# Nanobody substitutions at a helical site on a DUF1801 protein

A helical surface that mixes acidic side chains with small nonpolar ones poses a double problem. A binder has to cover the nonpolar area closely without stripping water from carboxylates that it cannot pair. The target here, a DUF1801 domain-containing protein from the Bacteroidota/Chlorobiota group, presents such a surface to a nanobody (VHH). All structures and binding effects described here are computed predictions, not experimental measurements.

Target sequence: MTILDQYLKTIPASHHELVQFLDSVITGAAPMLTSSLKWSNLTYGASKNACAIVTHKNHVNLQFFQGAHLNDPQSLLMGTGKDMRHIKYASVDEIDAEYVAILLHQAISR

Starting nanobody: QVQLQESGGGLVMTGGSLRLSCAVSGRYVYVFGMAWFRQAPGKEREFVSGMTFVEKDTYSADSVKDRFTISRDKTKNTVYLQMNSLKPEDTAVYYCAAFAVYETTVSTSPGDYDYWGQGTQVTVSS

Modelled complex:
């Protein structure tokens, strides 16, 4: 049983497809990252955390731990914290996978 | 998990045109690029044209680069091969292939592709 399978068991089935698709984008874009469950979130990192999938009742966030420091020309990153930002998704077709890969490559370079 | 389905093959006269389509299905996996390969009877599978989706790199074999164009409709999760000025030597089974790991440039090696379609026959008659 993968870490992804464990995480899916903890969230509503209505979000499984969205989370599975995000996982494929993250793992394909950055195969050096490993996944784990941290703070009940599906967290991806190497020497430090890069991003996490955070599931809410009606949406799923892709969270970037250093999101405030990423170049985001489409202004998709949301949040007011010191470093952390996120993108909010309600469905698979809202995901711009290529833009996510571009943001993620910046995150892992830091 | 990922399924690739080619369509658009058929019989066409020399000088004619065809447009091949490859639809990606599989709601759980994003692919980072796609390519077309072809195999004529008695020959090895050869690269035709490909593209990467993040860098949008495109590359076509010299034998087809002036006649074939690869394109993508992101909203339909579909890649196309527009084949113009077809010749009898273009007769082959055309395969769509995809890779699931990020790359900056197109690979011409079949071994670098993770998923393959079943193929569609293109026959160019004189």
């Amino acid at each position: 049983m993968t870490i992804l399978d464990q995480y899916l068991k903890t969230i509503p089935a209505s979000h499984h497809e969205l989370v599975q698709f995000l996982d494929s984008v993250i793992t394909g874009a950055a195969p050096m990252l490993t996944s784990s469950l941290k703070w009940s979130n599906l967290t991806y990192g190497a020497s430090k955390n890069a991003c996490a999938i955070v599931t809410h009742k009606n949406h799923v966030n892709l969270q970037f731990f250093q999101g405030a420091h990423l170049n985001d020309p489409q202004s998709l990153l949301m949040g007011t914290g010191k470093d952390m930002r996120h993108i909010k998704y309600a469905s698979v077709d809202e995901i711009d996978a290529e833009y996510v890969a571009i943001l993620l490559h910046q995150a892992i370079s830091r | 998990q990922v399924q690739l389905q080619e369509s658009g093959g058929g019989l066409v006269m020399t000088g004619g045109s065809l447009r091949l389509s490859c639809a990606v299905s599989g709601r759980y996996v994003y692919v980072f690029g796609m390519a077309w390969f072809r195999q004529a009877p008695g020959k090895e599978r050869e690269f035709v044209s490909g593209m990467t989706f993040v860098e949008k790199d495109t590359y076509s074999a010299d034998s087809v680069k002036d006649r074939f164009t690869i394109s993508r409709d992101k909203t339909k999760n579909t890649v196309y091969l527009q084949m113009n000025s077809l010749k009898p030597e273009d007769t082959a089974v055309y395969y769509c292939a995809a890779f699931a790991v990020y790359e900056t440039t197109v690979s011409t090696s079949p071994g670098d592709y993770d998923y393959w379609g079943q193929g569609t026959q293109v026959t160019v008659s004189s």

Numbering is sequential along each chain and follows no antibody scheme. Every substitution is in the nanobody. Each design is built on and compared with the reference, the best design up to that point.

In the starting model, CDR1 residues R27, Y28, Y30 and F32 run along the target helix from E17 to A29. Nanobody F53 and V54 in CDR2 lie against target E98, while framework residues R72 and K74 form salt bridges to it, with K74 also reaching target D96. In CDR3, Y102 meets target G28, A29 and H105.

## CDR2 and the start of CDR1

With F53→V, predicted affinity falls sharply, and the starting design remains the reference. Both phenylalanine and valine rest against target E98, so the contact partner alone does not explain the loss. The broad ring may cover the glutamate's side chain, or support CDR2, in a way that valine cannot.

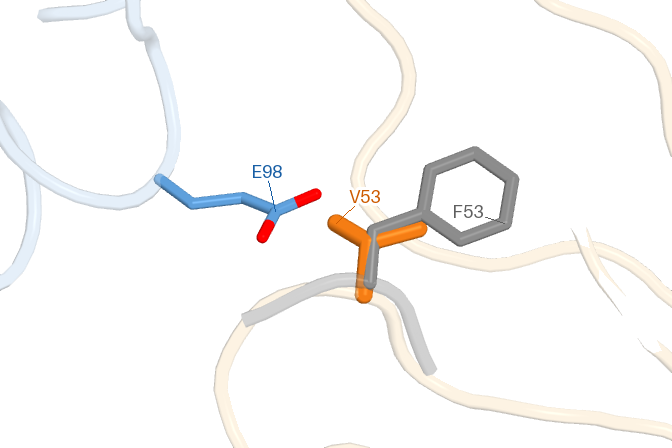
F53→V beside target E98, with the old side chain in gray, the new one in orange and target residues in blue. In every panel, a dashed line is a polar contact in that particular model; some don't hold up in repeat predictions, and the text doesn't count them.

R27→N lowers predicted affinity and is not kept. Arginine lies along target E17 and forms a salt bridge with it, whereas the shorter, neutral asparagine only grazes that residue. The loss of both reach and positive charge is the likely cause.

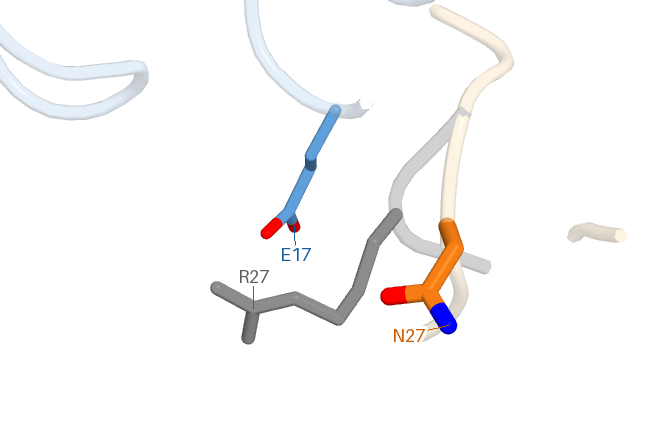
R27→N with target E17.

Y28→S causes a large fall in predicted affinity and is also dropped. The tyrosine covers target E17 and Q20, and its backbone hydrogen-bonds to target S24. The serine design cannot be placed reliably on the target, so its contacts are unknown, but serine is plausibly too short to cover the same surface.

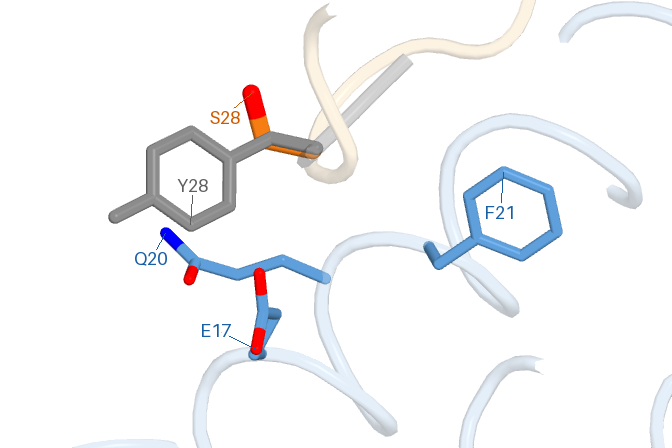
Y28→S overlaid on the earlier design's pose, with target E17, Q20 and F21.

Predicted affinity rises with V29→Y, and this design becomes the reference. Both side chains only brush target F21 and S24, and the backbone hydrogen bond from nanobody Y28 to target S24 is lost. These contacts do not account for the gain.

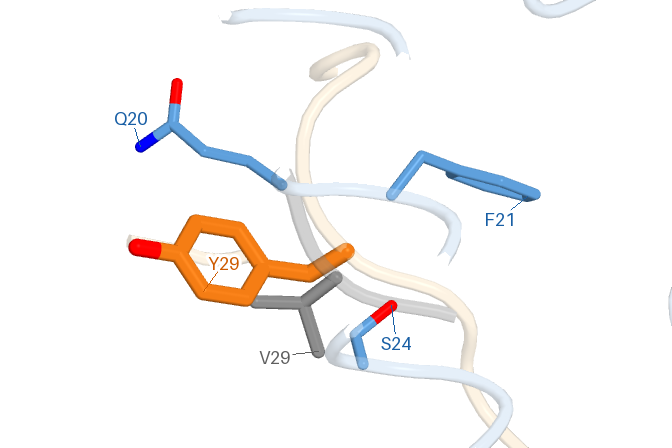
V29→Y with target Q20, F21 and S24.

## The CDR3 contact and its surroundings

Together, F53→D and Y102→K bring predicted affinity down steeply, and neither is retained. In the reference, F53 rests against target E98, while Y102 touches target A29 and H105 and shares a main-chain hydrogen bond with target G28. The new design has no dependable modelled position. Aspartate could repel E98, and lysine lacks tyrosine's flat surface, but the two effects cannot be separated.

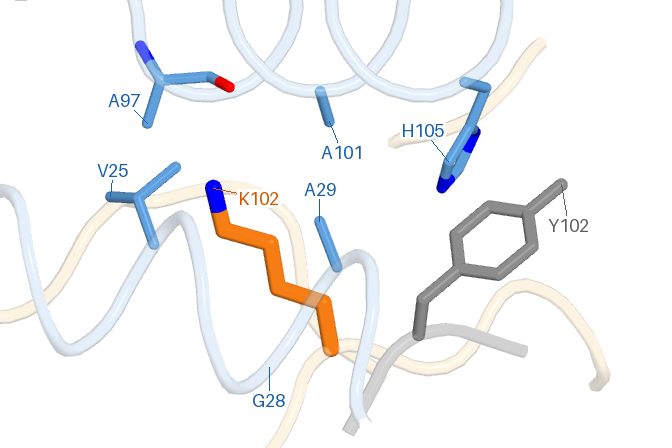
Y102→K overlaid on the earlier design's pose, with target V25, G28, A29, A97, A101 and H105.

Y28→R raises predicted affinity and joins V29→Y in the reference. Arginine preserves the tyrosine's contacts with target E17 and Q20, along with the main-chain hydrogen bond to target F21 present at this stage, and adds a hydrogen bond to Q20. Taken with the serine result, this suggests that the position needs a long side chain, and that a hydrogen-bonding tip helps.

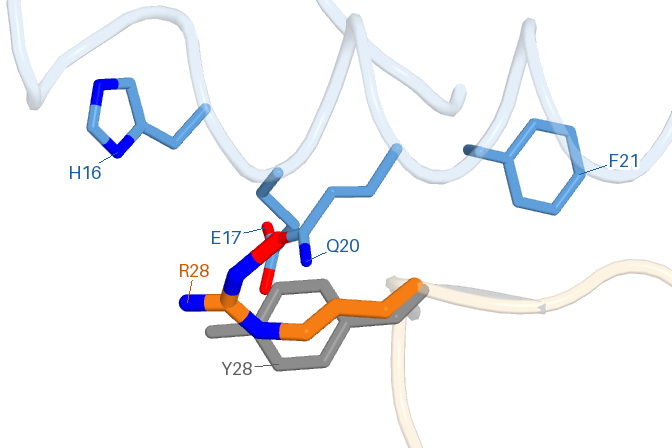
Y28→R with target H16, E17, Q20 and F21.

For Y102→V, predicted affinity falls a long way, so tyrosine stays. Valine still touches target A29 and H105 and keeps the main-chain bond to target G28. Elsewhere, nanobody K56 gains a salt bridge to target E98, and nanobody R28 loses its main-chain bond to target F21. The contacts give no clear cause, although valine probably covers less of the surface than the ring does.

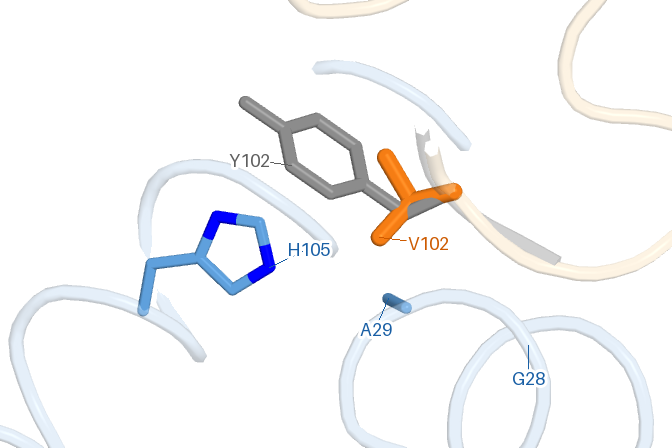
Y102→V with target G28, A29 and H105.

When Y29→T is combined with T104→A, predicted affinity rises, and both substitutions enter the reference. Threonine 29 skims target F21 and S24 as tyrosine did, and nanobody position 104 makes no consistent contact with the target before or after. Nanobody V54 gains contact with target A101, while nanobody R28 loses its main-chain bond to target F21. A small shift in how the loops sit could be responsible, but neither substitution can be credited alone.

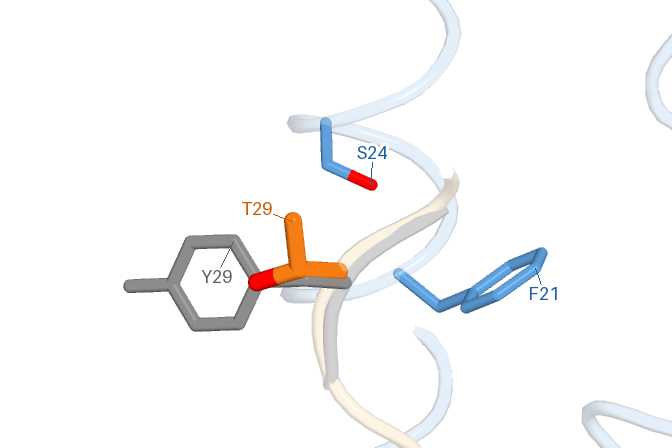
Y29→T with target F21 and S24.

## Around target G28

F32→Y reduces predicted affinity and is set aside. Phenylalanine lies over target V25, G28 and A29, a nonpolar patch whose small residues let a ring approach closely. Tyrosine keeps the G28 and A29 contacts but trades nonpolar contact with V25 for a hydrogen bond to its backbone. Nanobody T29 settles against target S24, and nanobody V54 loses target A101. Accommodating the hydroxyl appears to cost more than the new bond returns.

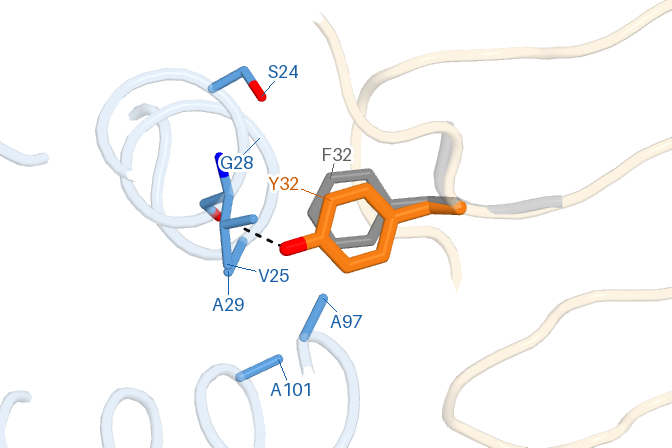
F32→Y with target S24, V25, G28, A29, A97 and A101.

V101→T leaves predicted affinity essentially unchanged, and the reference keeps valine. The two similarly shaped side chains make only glancing contact with target G28 and P31. A hydroxyl at this edge can probably remain exposed to water at little cost.

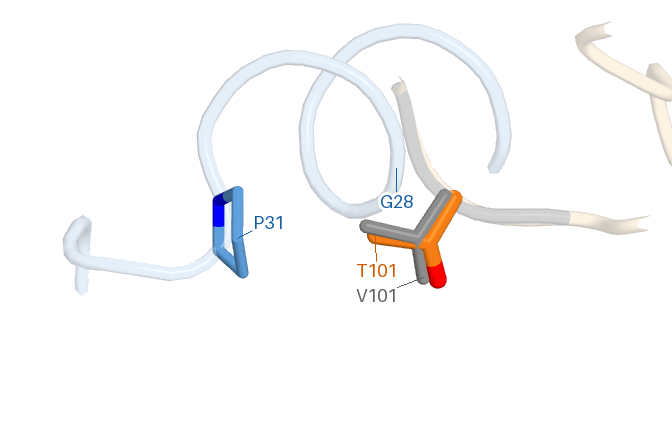
V101→T with target G28 and P31.

## The acidic patches and the CDR3 edge

Pairing R27→V with F53→L produces a large fall in predicted affinity, and both are discarded. In this reference, R27 forms salt bridges with target E17 and D93; valine still touches E17 but cannot pair with either charge. Leucine 53 has only marginal contact with target E98, where phenylalanine lay against it. Nanobody R28 gains a backbone hydrogen bond to target S24, nanobody T29 and V101 move against target S24 and P31 respectively, and nanobody V54 loses target A101. Either substitution could contribute, since both positions proved sensitive when changed alone.

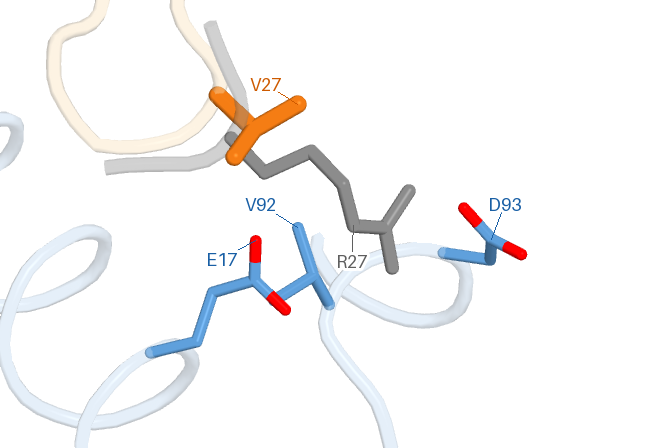
R27→V with target E17, V92 and D93.

Predicted affinity also falls sharply with F53→K, which is not adopted. Lysine might seem a natural partner for target E98, but the phenylalanine contact gives way to a model with no well-defined binding position. Nanobody R72 and K74 already pair with that glutamate in the reference. Every replacement tried at position 53 removes the ring, which suggests that its shape matters more than added charge.

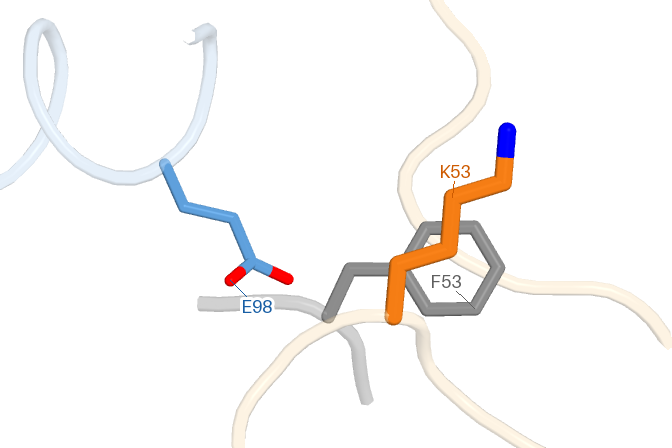
F53→K with target E98.

V101→L makes no appreciable difference to predicted affinity and is not carried forward. Leucine makes fuller contact with target G28, whereas valine only skirts G28 and P31. As with threonine, the result suggests that this peripheral side chain contributes little.

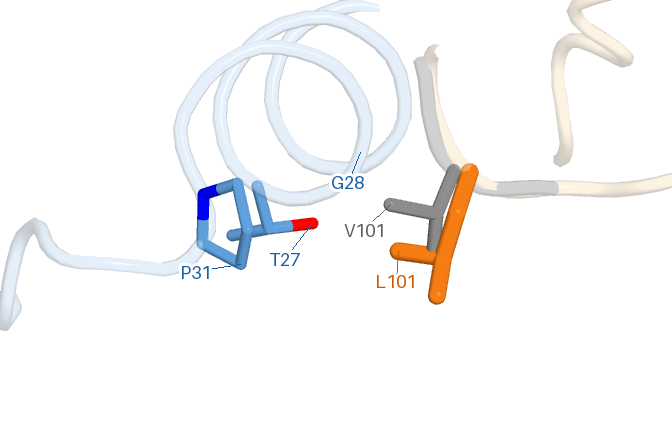
V101→L with target T27, G28 and P31.

## The surface between the helices

With Y30→F, predicted affinity holds about level, and tyrosine remains in the reference. Both rings span target F21 and V25 on one helix and A97 and E98 on another, and both residues hydrogen-bond through their backbone to target S24. Only the tyrosine's hydrogen bond to E98 disappears, so the hydroxyl seems dispensable.

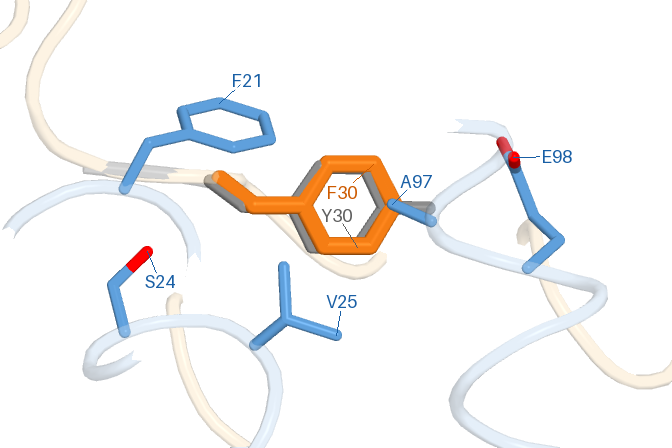
Y30→F with target F21, S24, V25, A97 and E98.

Y30→L sends predicted affinity far lower and is rejected. Leucine touches target F21, S24 and V25, but loses target A97 and E98 and the backbone bond to S24. The neighboring loop residues also rearrange. Nanobody R27 loses its close packing with target E17 and its salt bridge to D93, while nanobody R28 gives up its bond to target Q20 for an E17 salt bridge and contact with F21. Nanobody F32 reaches target A97. Leucine apparently cannot span the helices as a ring does.

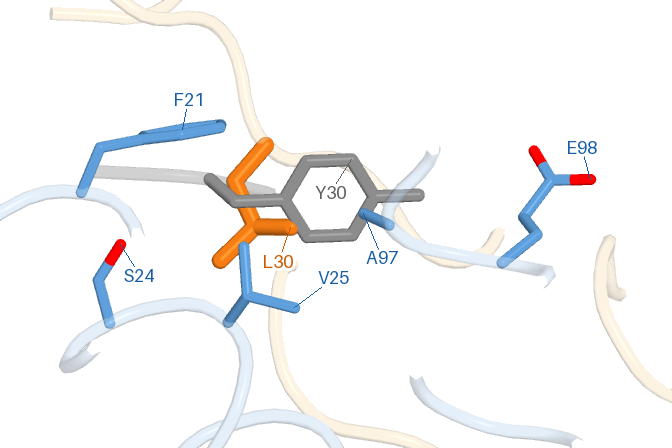
Y30→L with target F21, S24, V25, A97 and E98.

A large fall in predicted affinity likewise follows Y30→M, leaving the reference unchanged. Methionine contacts target F21, S24, V25 and A97, but loses E98 and the backbone bond to S24. Nanobody R27 and R28 shift much as they do with leucine, and R28 also meets target V92. Length and hydrophobicity thus seem insufficient at position 30, where a rigid ring may also hold CDR1 in place.

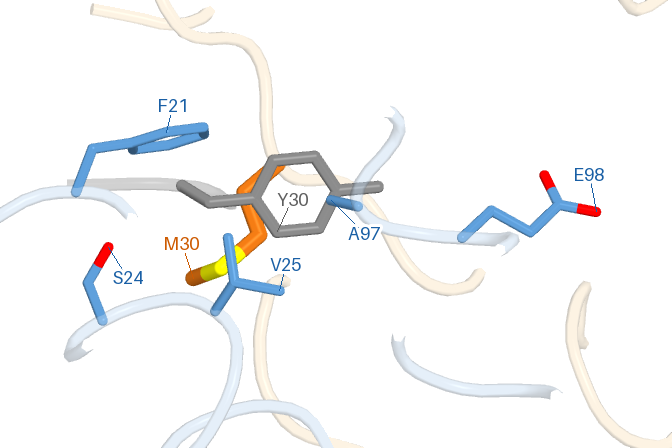
Y30→M with target F21, S24, V25, A97 and E98.

V54→R cuts predicted affinity substantially and is not kept. Valine fits against target E98 and A101. Arginine forms no salt bridge with E98, instead extending to target I102 and hydrogen-bonding to target H105. These more distant contacts apparently fail to make up for the compact fit of valine.

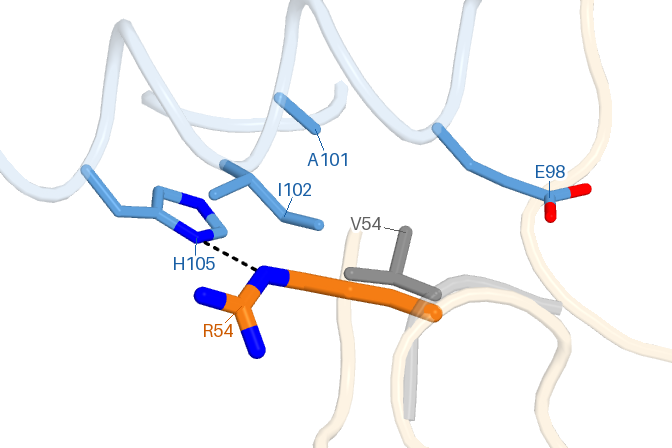
V54→R with target E98, A101, I102 and H105.

## The assembled interface

The best design overall carries Y28→R, V29→T and T104→A relative to the start. Its predicted affinity is far higher than that of the starting nanobody, and its interface is modelled with confidence.

Final nanobody: QVQLQESGGGLVMTGGSLRLSCAVSGRRTYVFGMAWFRQAPGKEREFVSGMTFVEKDTYSADSVKDRFTISRDKTKNTVYLQMNSLKPEDTAVYYCAAFAVYEATVSTSPGDYDYWGQGTQVTVSS

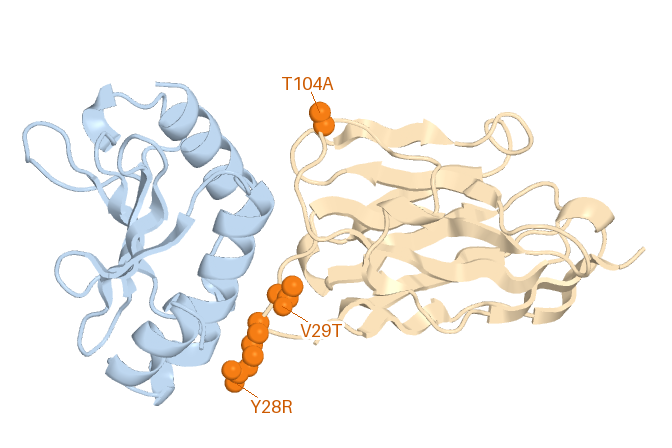
The final complex, with the target in pale blue, the nanobody in pale orange and side chains that differ from the start as orange spheres.

The predictions favor an aromatic core flanked by basic side chains. Nanobody position 30 calls for tyrosine or phenylalanine to span target F21, V25, A97 and E98. Phenylalanine is preferred at position 32, over target V25, G28 and A29, and at position 53, against target E98. Tyrosine suits position 102, beside target A29 and H105, and compact valine suits position 54, beside target E98 and A101.

At the flanks, the models favor arginine at nanobody position 27 for target E17 and D93, and at position 28 for target E17 and Q20. Framework R72 and K74 pair with the acidic patch at target D96 and E98, although their contribution is untested. Nanobody position 101 tolerates valine, threonine or leucine, and T29 and A104 are supported only as a pair.

The predictions argue against replacing the interface rings with aliphatic side chains, shortening position 27 or 28, adding a hydroxyl at position 32, or placing a positive charge at position 53 or 54 simply because target E98 is nearby.